# Substitutions in a minibinder against a bacterial TY-Chap central domain-containing protein

The site on this bacterial TY-Chap central domain-containing protein posed a problem of mixed chemistry: its strands, loops and a helix presented aromatic and aliphatic side chains among acidic and basic ones. An 87-residue helical minibinder had to accommodate them all. Every structure and binding effect described here was computed, not measured.

Target sequence: MFEHEIQEETFHKVREYLNDLFEEPPYHDPETHHFYVRYGTTVLEISVEPYGPDEAIVSVMSYCVQDVELEEDLMVGLLELNHQISCGSFSLVGNDIFLSHALFGRSLEARDLLRSITSVASLADDYDDRIVARFGGQTALEKIQDTGGRRRRQAVGETVADE

Starting binder sequence: MELSENLTLPKARDLMGEFLAEFGPPHEIANVAIEQFNQWAKGEISEGEMYANIAKDVATDDPQLQKDFAEFDRGLREFVEYLKSRL

Structure prediction before any mutation:
Amino acid sequence: MFEHEIQEETFHKVREYLNDLFEEPPYHDPETHHFYVRYGTTVLEISVEPYGPDEAIVSVMSYCVQDVELEEDLMVGLLELNHQISCGSFSLVGNDIFLSHALFGRSLEARDLLRSITSVASLADDYDDRIVARFGGQTALEKIQDTGGRRRRQAVGETVADE
Amino acid sequence: MELSENLTLPKARDLMGEFLAEFGPPHEIANVAIEQFNQWAKGEISEGEMYANIAKDVATDDPQLQKDFAEFDRGLREFVEYLKSRL
């Protein structure tokens, strides 16, 4: 349920843009109103949140890498990359690294959403394997593909224990 | 086994959405699956009830949809076991 009319209008606008941008409708959680789309090899979550009484924020997010080893070099490197990135930024929640970009809903146009999706997806693809190679963890694609049964599964905890 | 309190729910639901987008099932299957998954994640139904309800709601005579569902059901069960291992 939406908090106000602008959030609801933004949600419907985002759904329309995603339907126009992709061959298939986005996957959608009717309780959270999150959309999920695949762009190339990257899955993106798109959410529409209220922002004060008369605005909304559209967030484009990728689960970039999960379960990394938190080291100073990783954290400093991510902060330095954030300074150089035009659209989006890395963030940490626990041992998980995210990439996200936020847009205002009232002024949102389809091209803005596409540019945000493209940027977040390209950044996630450019850096996810490089982070895993140096600091451990697993890319979101690896975990999703493993759970889908399309590849031979590794033992539980392999990225941590190398088993 | 049911998911516990609020700390795990947002992550589990996000991961389910990502799983659906990665797996790419027909939307008939995806819509039922996420509805039933959300009930399971909230503790409203058992894991077994979740699987049975999805199978019942997507039952069809269409051979292609039957094949798509069989593949998805296997993937969903593996995904749920993954989630449980992280909780």

Each design was made from, and compared with, the running best, initially the starting binder. Residues belong to the binder unless identified as the target's.

## I34->R + G75->Q

The predicted effect of I34->R + G75->Q was much weaker binding. I34 had rested against target D29, while G75 had only grazed target T147 and G148. The design could not be placed reliably on the target, and neither substitution could be singled out.

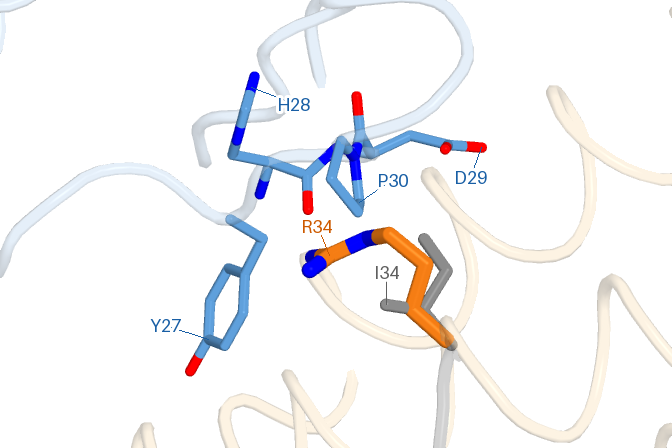
I34->R overlaid on the earlier pose, with the old side chain gray, the new one orange and target Y27, H28, D29 and P30 blue. Only one of the repeated predictions is pictured each time, with dashes for its possible hydrogen bonds; some don't hold up in repeat predictions, and the text doesn't count them.

## A21->D + E78->Y

Modelled binding under A21->D + E78->Y was severely impaired, with no dependable binding mode. A21 had nestled against target Y27, Y36 and V43, and E78 against target T147. Burying a carboxylate among those largely nonpolar neighbours of A21 was a plausible cause, although Y78 may have contributed.

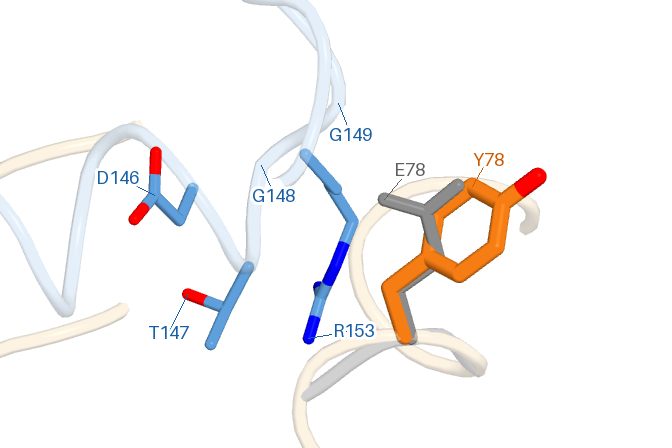
E78->Y overlaid on the earlier pose, near target D146, T147 and R153.

## P25->K + K42->R

According to the structural model, P25->K + K42->R greatly decreased binding. P25 had met target Y27 through both packing and a backbone hydrogen bond, and K42 had formed a salt bridge with target E31. The new complex was uncertain. Since arginine retained the charge, losing the rigid proline seemed the likelier cause.

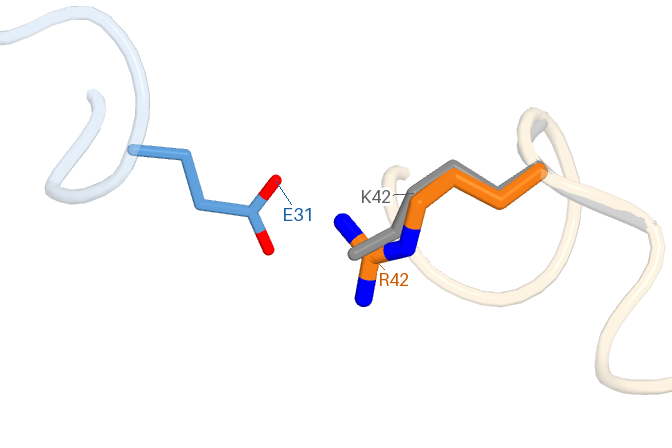
K42->R overlaid on the earlier pose, beside target E31.

## F19->H

After F19->H, the binder showed a large loss in predicted affinity and no reliable placement. F19 had only brushed target I144 and G148, so its contacts did not explain the result. The more polar histidine may have disturbed the binder's own packing.

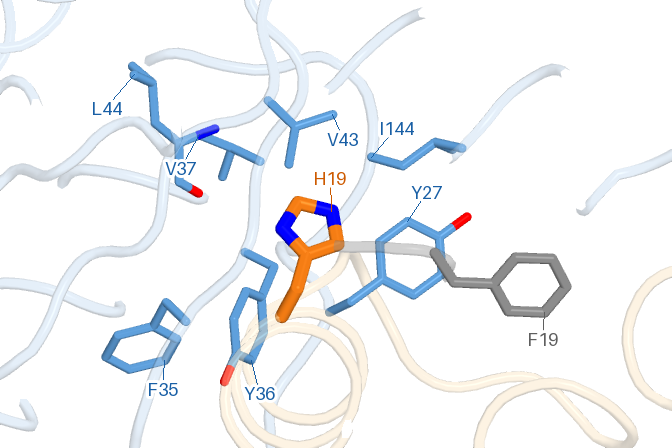
F19->H overlaid on the earlier pose, with target Y36, V43 and I144.

## A30->F

Were the binder to take on A30->F, the expected result would be a severe loss of binding. A30 had sat against target Y27, where a phenyl ring probably lacked room, though no trustworthy complex was obtained to confirm this.

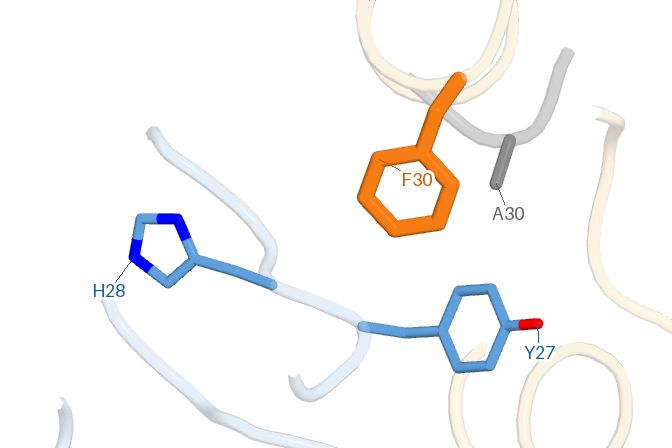
A30->F overlaid on the earlier pose, beside target Y27 and H28.

## E18->F

The computed effect of E18->F was much stronger binding. E18 had touched target V43 and Y63. F18 kept both and reached target Y36, L44, E45 and M61, although D14 lost its contacts with target Y63. The gain plausibly came from covering a hydrophobic patch and removing an acid near target E45. This design became the running best.

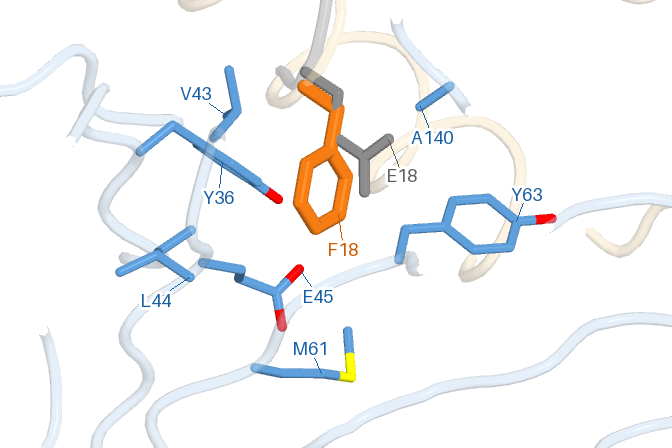
E18->F among target Y36, V43, E45, M61 and Y63.

## G75->K

Predicted binding under G75->K was roughly preserved. Unlike glycine, K75 made steady contacts, hydrogen-bonding to the backbone of target K143 and lying against target I144 and T147. However, the binder shifted, and A21 and P25 lost target Y27, perhaps cancelling the gains. The substitution was not kept.

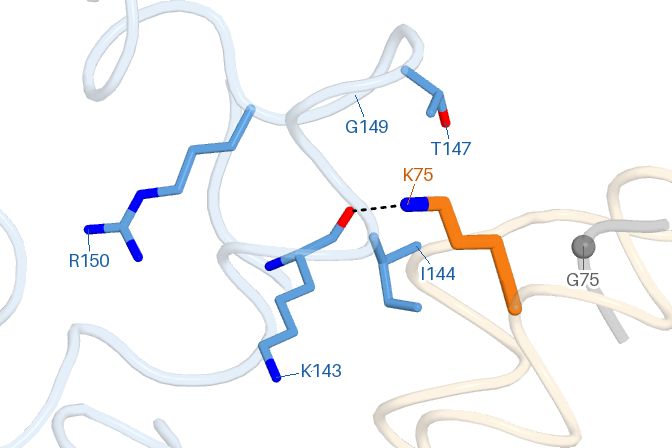
G75->K beside target K143, I144 and T147.

## P26->Y

According to the model, P26->Y sharply decreased binding. Neither residue contacted the target steadily, but neighbouring P25 lost its hold on target Y27, and H27 lost its hydrogen bond to the backbone of target P25. P26 therefore appeared to act indirectly, by shaping the binder's loop.

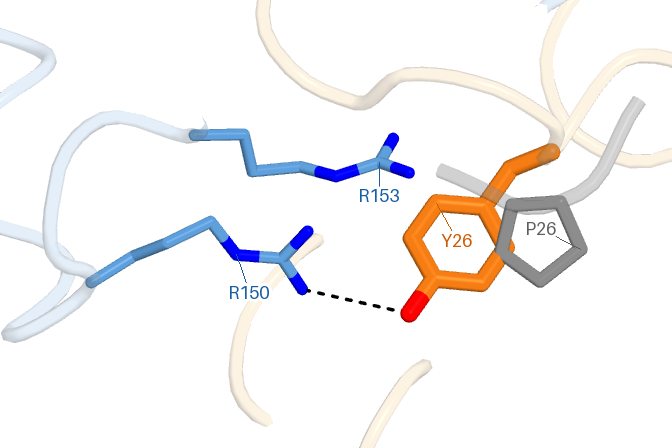
P26->Y with target R150 and R153.

## F18->V + H27->Q

After F18->V + H27->Q, the binder lost predicted affinity relative to the running best. V18 gained target I144 but no longer reached target L44, E45 or M61. Q27 kept the hydrogen bond to target P25 but stopped packing against it. Either reduction in packing could have mattered.

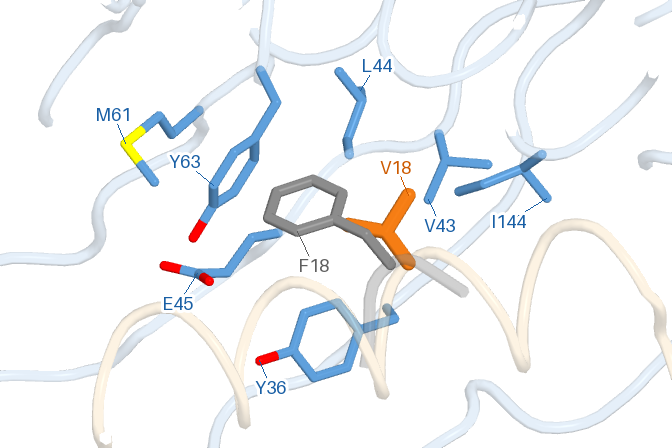
F18->V among target Y36, V43, M61, Y63 and I144.

## R13->M + F23->S

Had the binder taken on R13->M + F23->S, the predicted result would have been weaker binding. M13 gave up the arginine's salt bridge to target E31 and contact with target T32, while S23 lost the ring's contact with target R151. Their separate costs were unresolved.

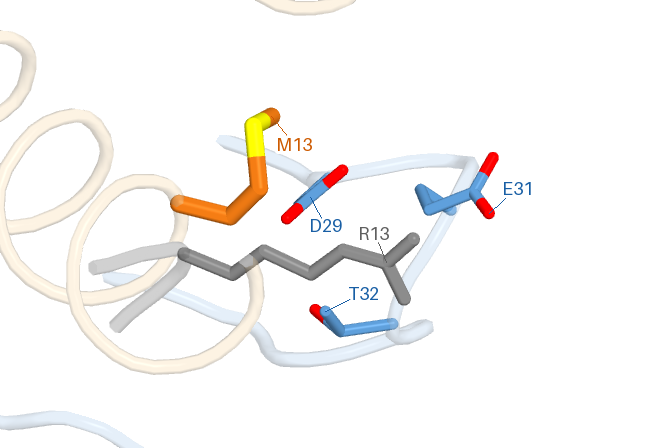
R13->M near target D29, E31 and T32.

## L20->A + K42->R

The expected effect of L20->A + K42->R was weaker binding. R42 maintained the salt bridge to target E31, whereas A20 scarcely reached target Y27, against which leucine had packed. This suggested, without isolating it, a cost from lost hydrophobic contact.

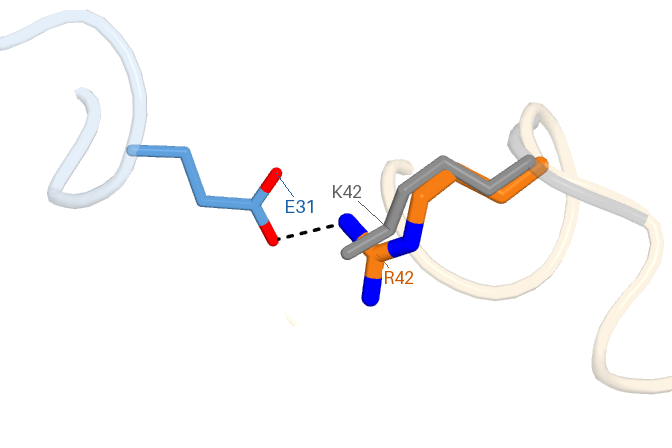
K42->R beside target E31.

## R13->V + F18->V

Computed binding under R13->V + F18->V was impaired. V13 could not form the salt bridge to target E31, and V18 retained only target Y36 and V43. D14 regained target Y63, apparently without compensating for the shorter side chains.

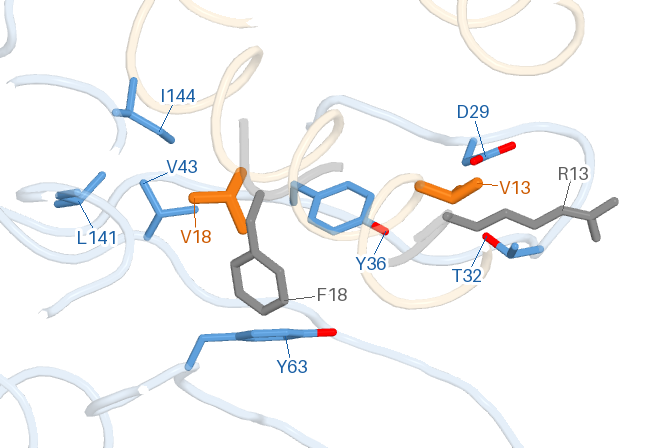
R13->V + F18->V with target D29, T32, Y36, V43 and Y63.

## F18->D + E71->Q

The structural model indicated that F18->D + E71->Q greatly decreased binding, and it gave no reliable complex. E71 had only skimmed target R151. The likelier cause was D18, which replaced a well-packed ring with a negative charge near target E45.

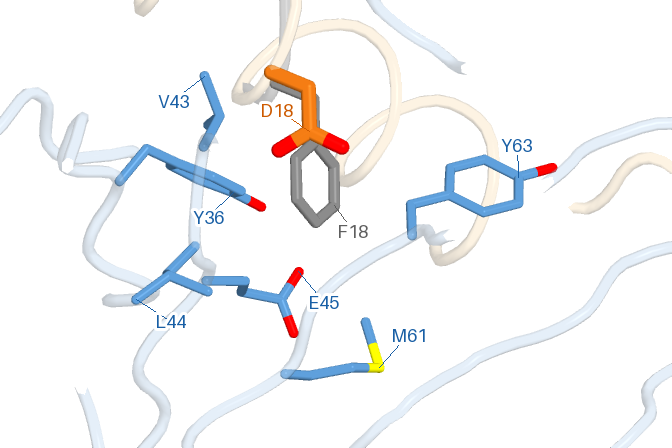
F18->D overlaid on the earlier pose, among target V43, E45, M61 and Y63.

## E22->Y + N38->H

After E22->Y + N38->H, predicted affinity was about level with the running best. Y22 lost the salt bridge to target R38 but kept the backbone hydrogen bond and lay against target V43, L141 and Q145. H38 let go of target D29 and E31. The binder shifted, and new contacts, including N31 with target Y27 and P30, may have offset the losses. Neither substitution was retained.

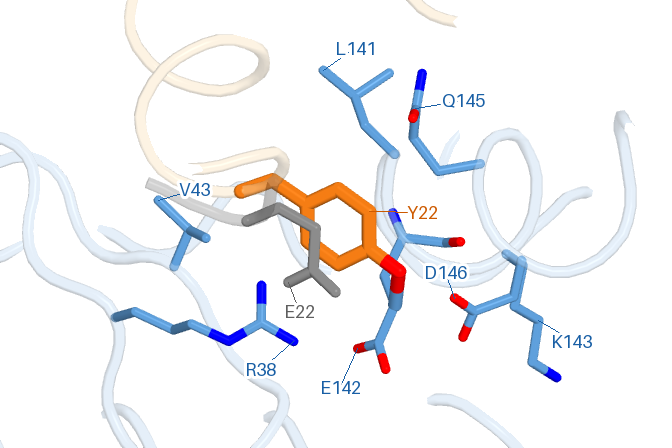
E22->Y near target R38, V43, L141 and Q145.

## D14->R + F18->M

When the binder took on D14->R + F18->M, the predicted result was improved binding. D14 had hydrogen-bonded to target H34 and Y36 but lay near the like-charged target E45. R14 instead formed a salt bridge with that acid and packed against target M61, Y63 and F98. M18 kept target V43 and Y63, trading the ring's other contacts for target A140 and I144. Charge complementarity plausibly helped, with flexible methionine accommodating the arginine, but neither substitution was tested alone. Both entered the running best.

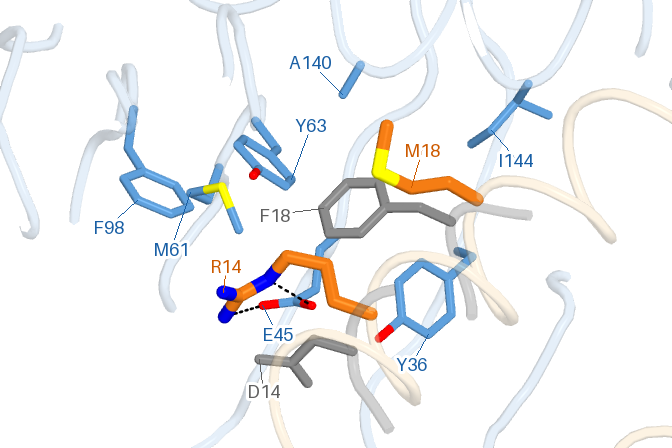
D14->R + F18->M among target E45, M61, Y63, F98, A140 and I144.

## G75->L + R86->Q

The modelled effect of G75->L + R86->Q was binding neither appreciably stronger nor weaker. L75 touched target G148, while Q86 lost a hydrogen bond to target Q66 and a salt bridge to target D67. These changes may have balanced or mattered little, and the pair was not carried forward.

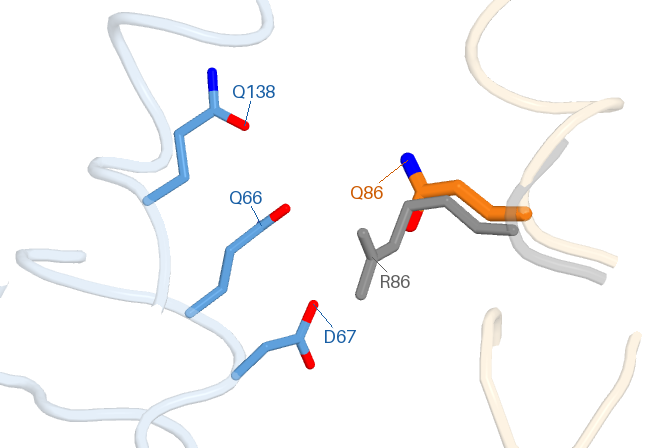
R86->Q near target Q66, D67 and Q138.

## F23->Y

Predicted binding under F23->Y was essentially preserved. Y23 kept the contact with target G149 and added target R150, suggesting that the hydroxyl was tolerated but offered little. The running best retained F23.

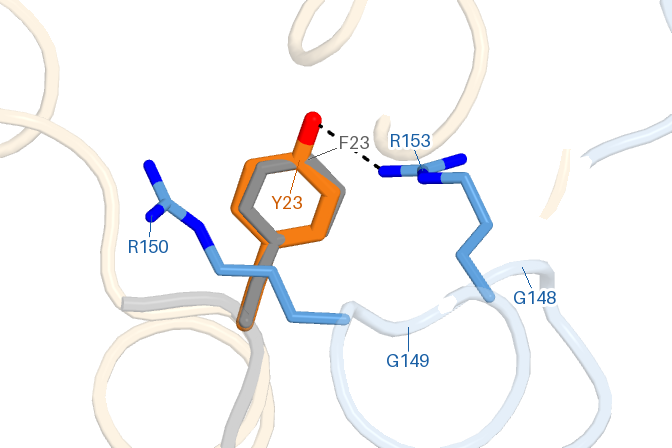
F23->Y beside target G148, G149, R150 and R153.

## The resulting design and the target's preferences

The best design overall carried D14->R + E18->M relative to the starting binder and was predicted to bind far more strongly than it.

Final binder sequence: MELSENLTLPKARRLMGMFLAEFGPPHEIANVAIEQFNQWAKGEISEGEMYANIAKDVATDDPQLQKDFAEFDRGLREFVEYLKSRL

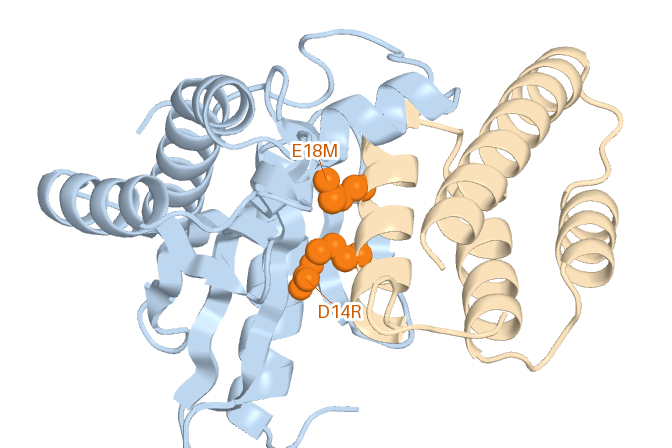
The final complex, with the target pale blue, the binder pale orange and side chains differing from the start as orange spheres.

The predictions favored a first helix that matched both the nonpolar surface of the target's strands and the nearby acids. Position 18 suited a sizeable hydrophobic residue against target V43 and Y63: phenylalanine or, better, methionine paired with R14 facing target E45. Designs with valine or an acid at 18 fared worse. Paired substitutions also supported, less directly, R13 opposite target E31, leucine at 20, a small uncharged residue at 21 and an aromatic at 23.

Around target Y27, the predictions favored an intact P25–P26 loop and a small residue at 30. They also favored keeping F19, which, like P26, mattered despite little direct contact. Positions 22, 38, 75 and 86 tolerated some substitutions without clear gain. The changes to avoid were acids against the hydrophobic patch, shortened packing residues, bulk at 30 and replacement of the loop prolines.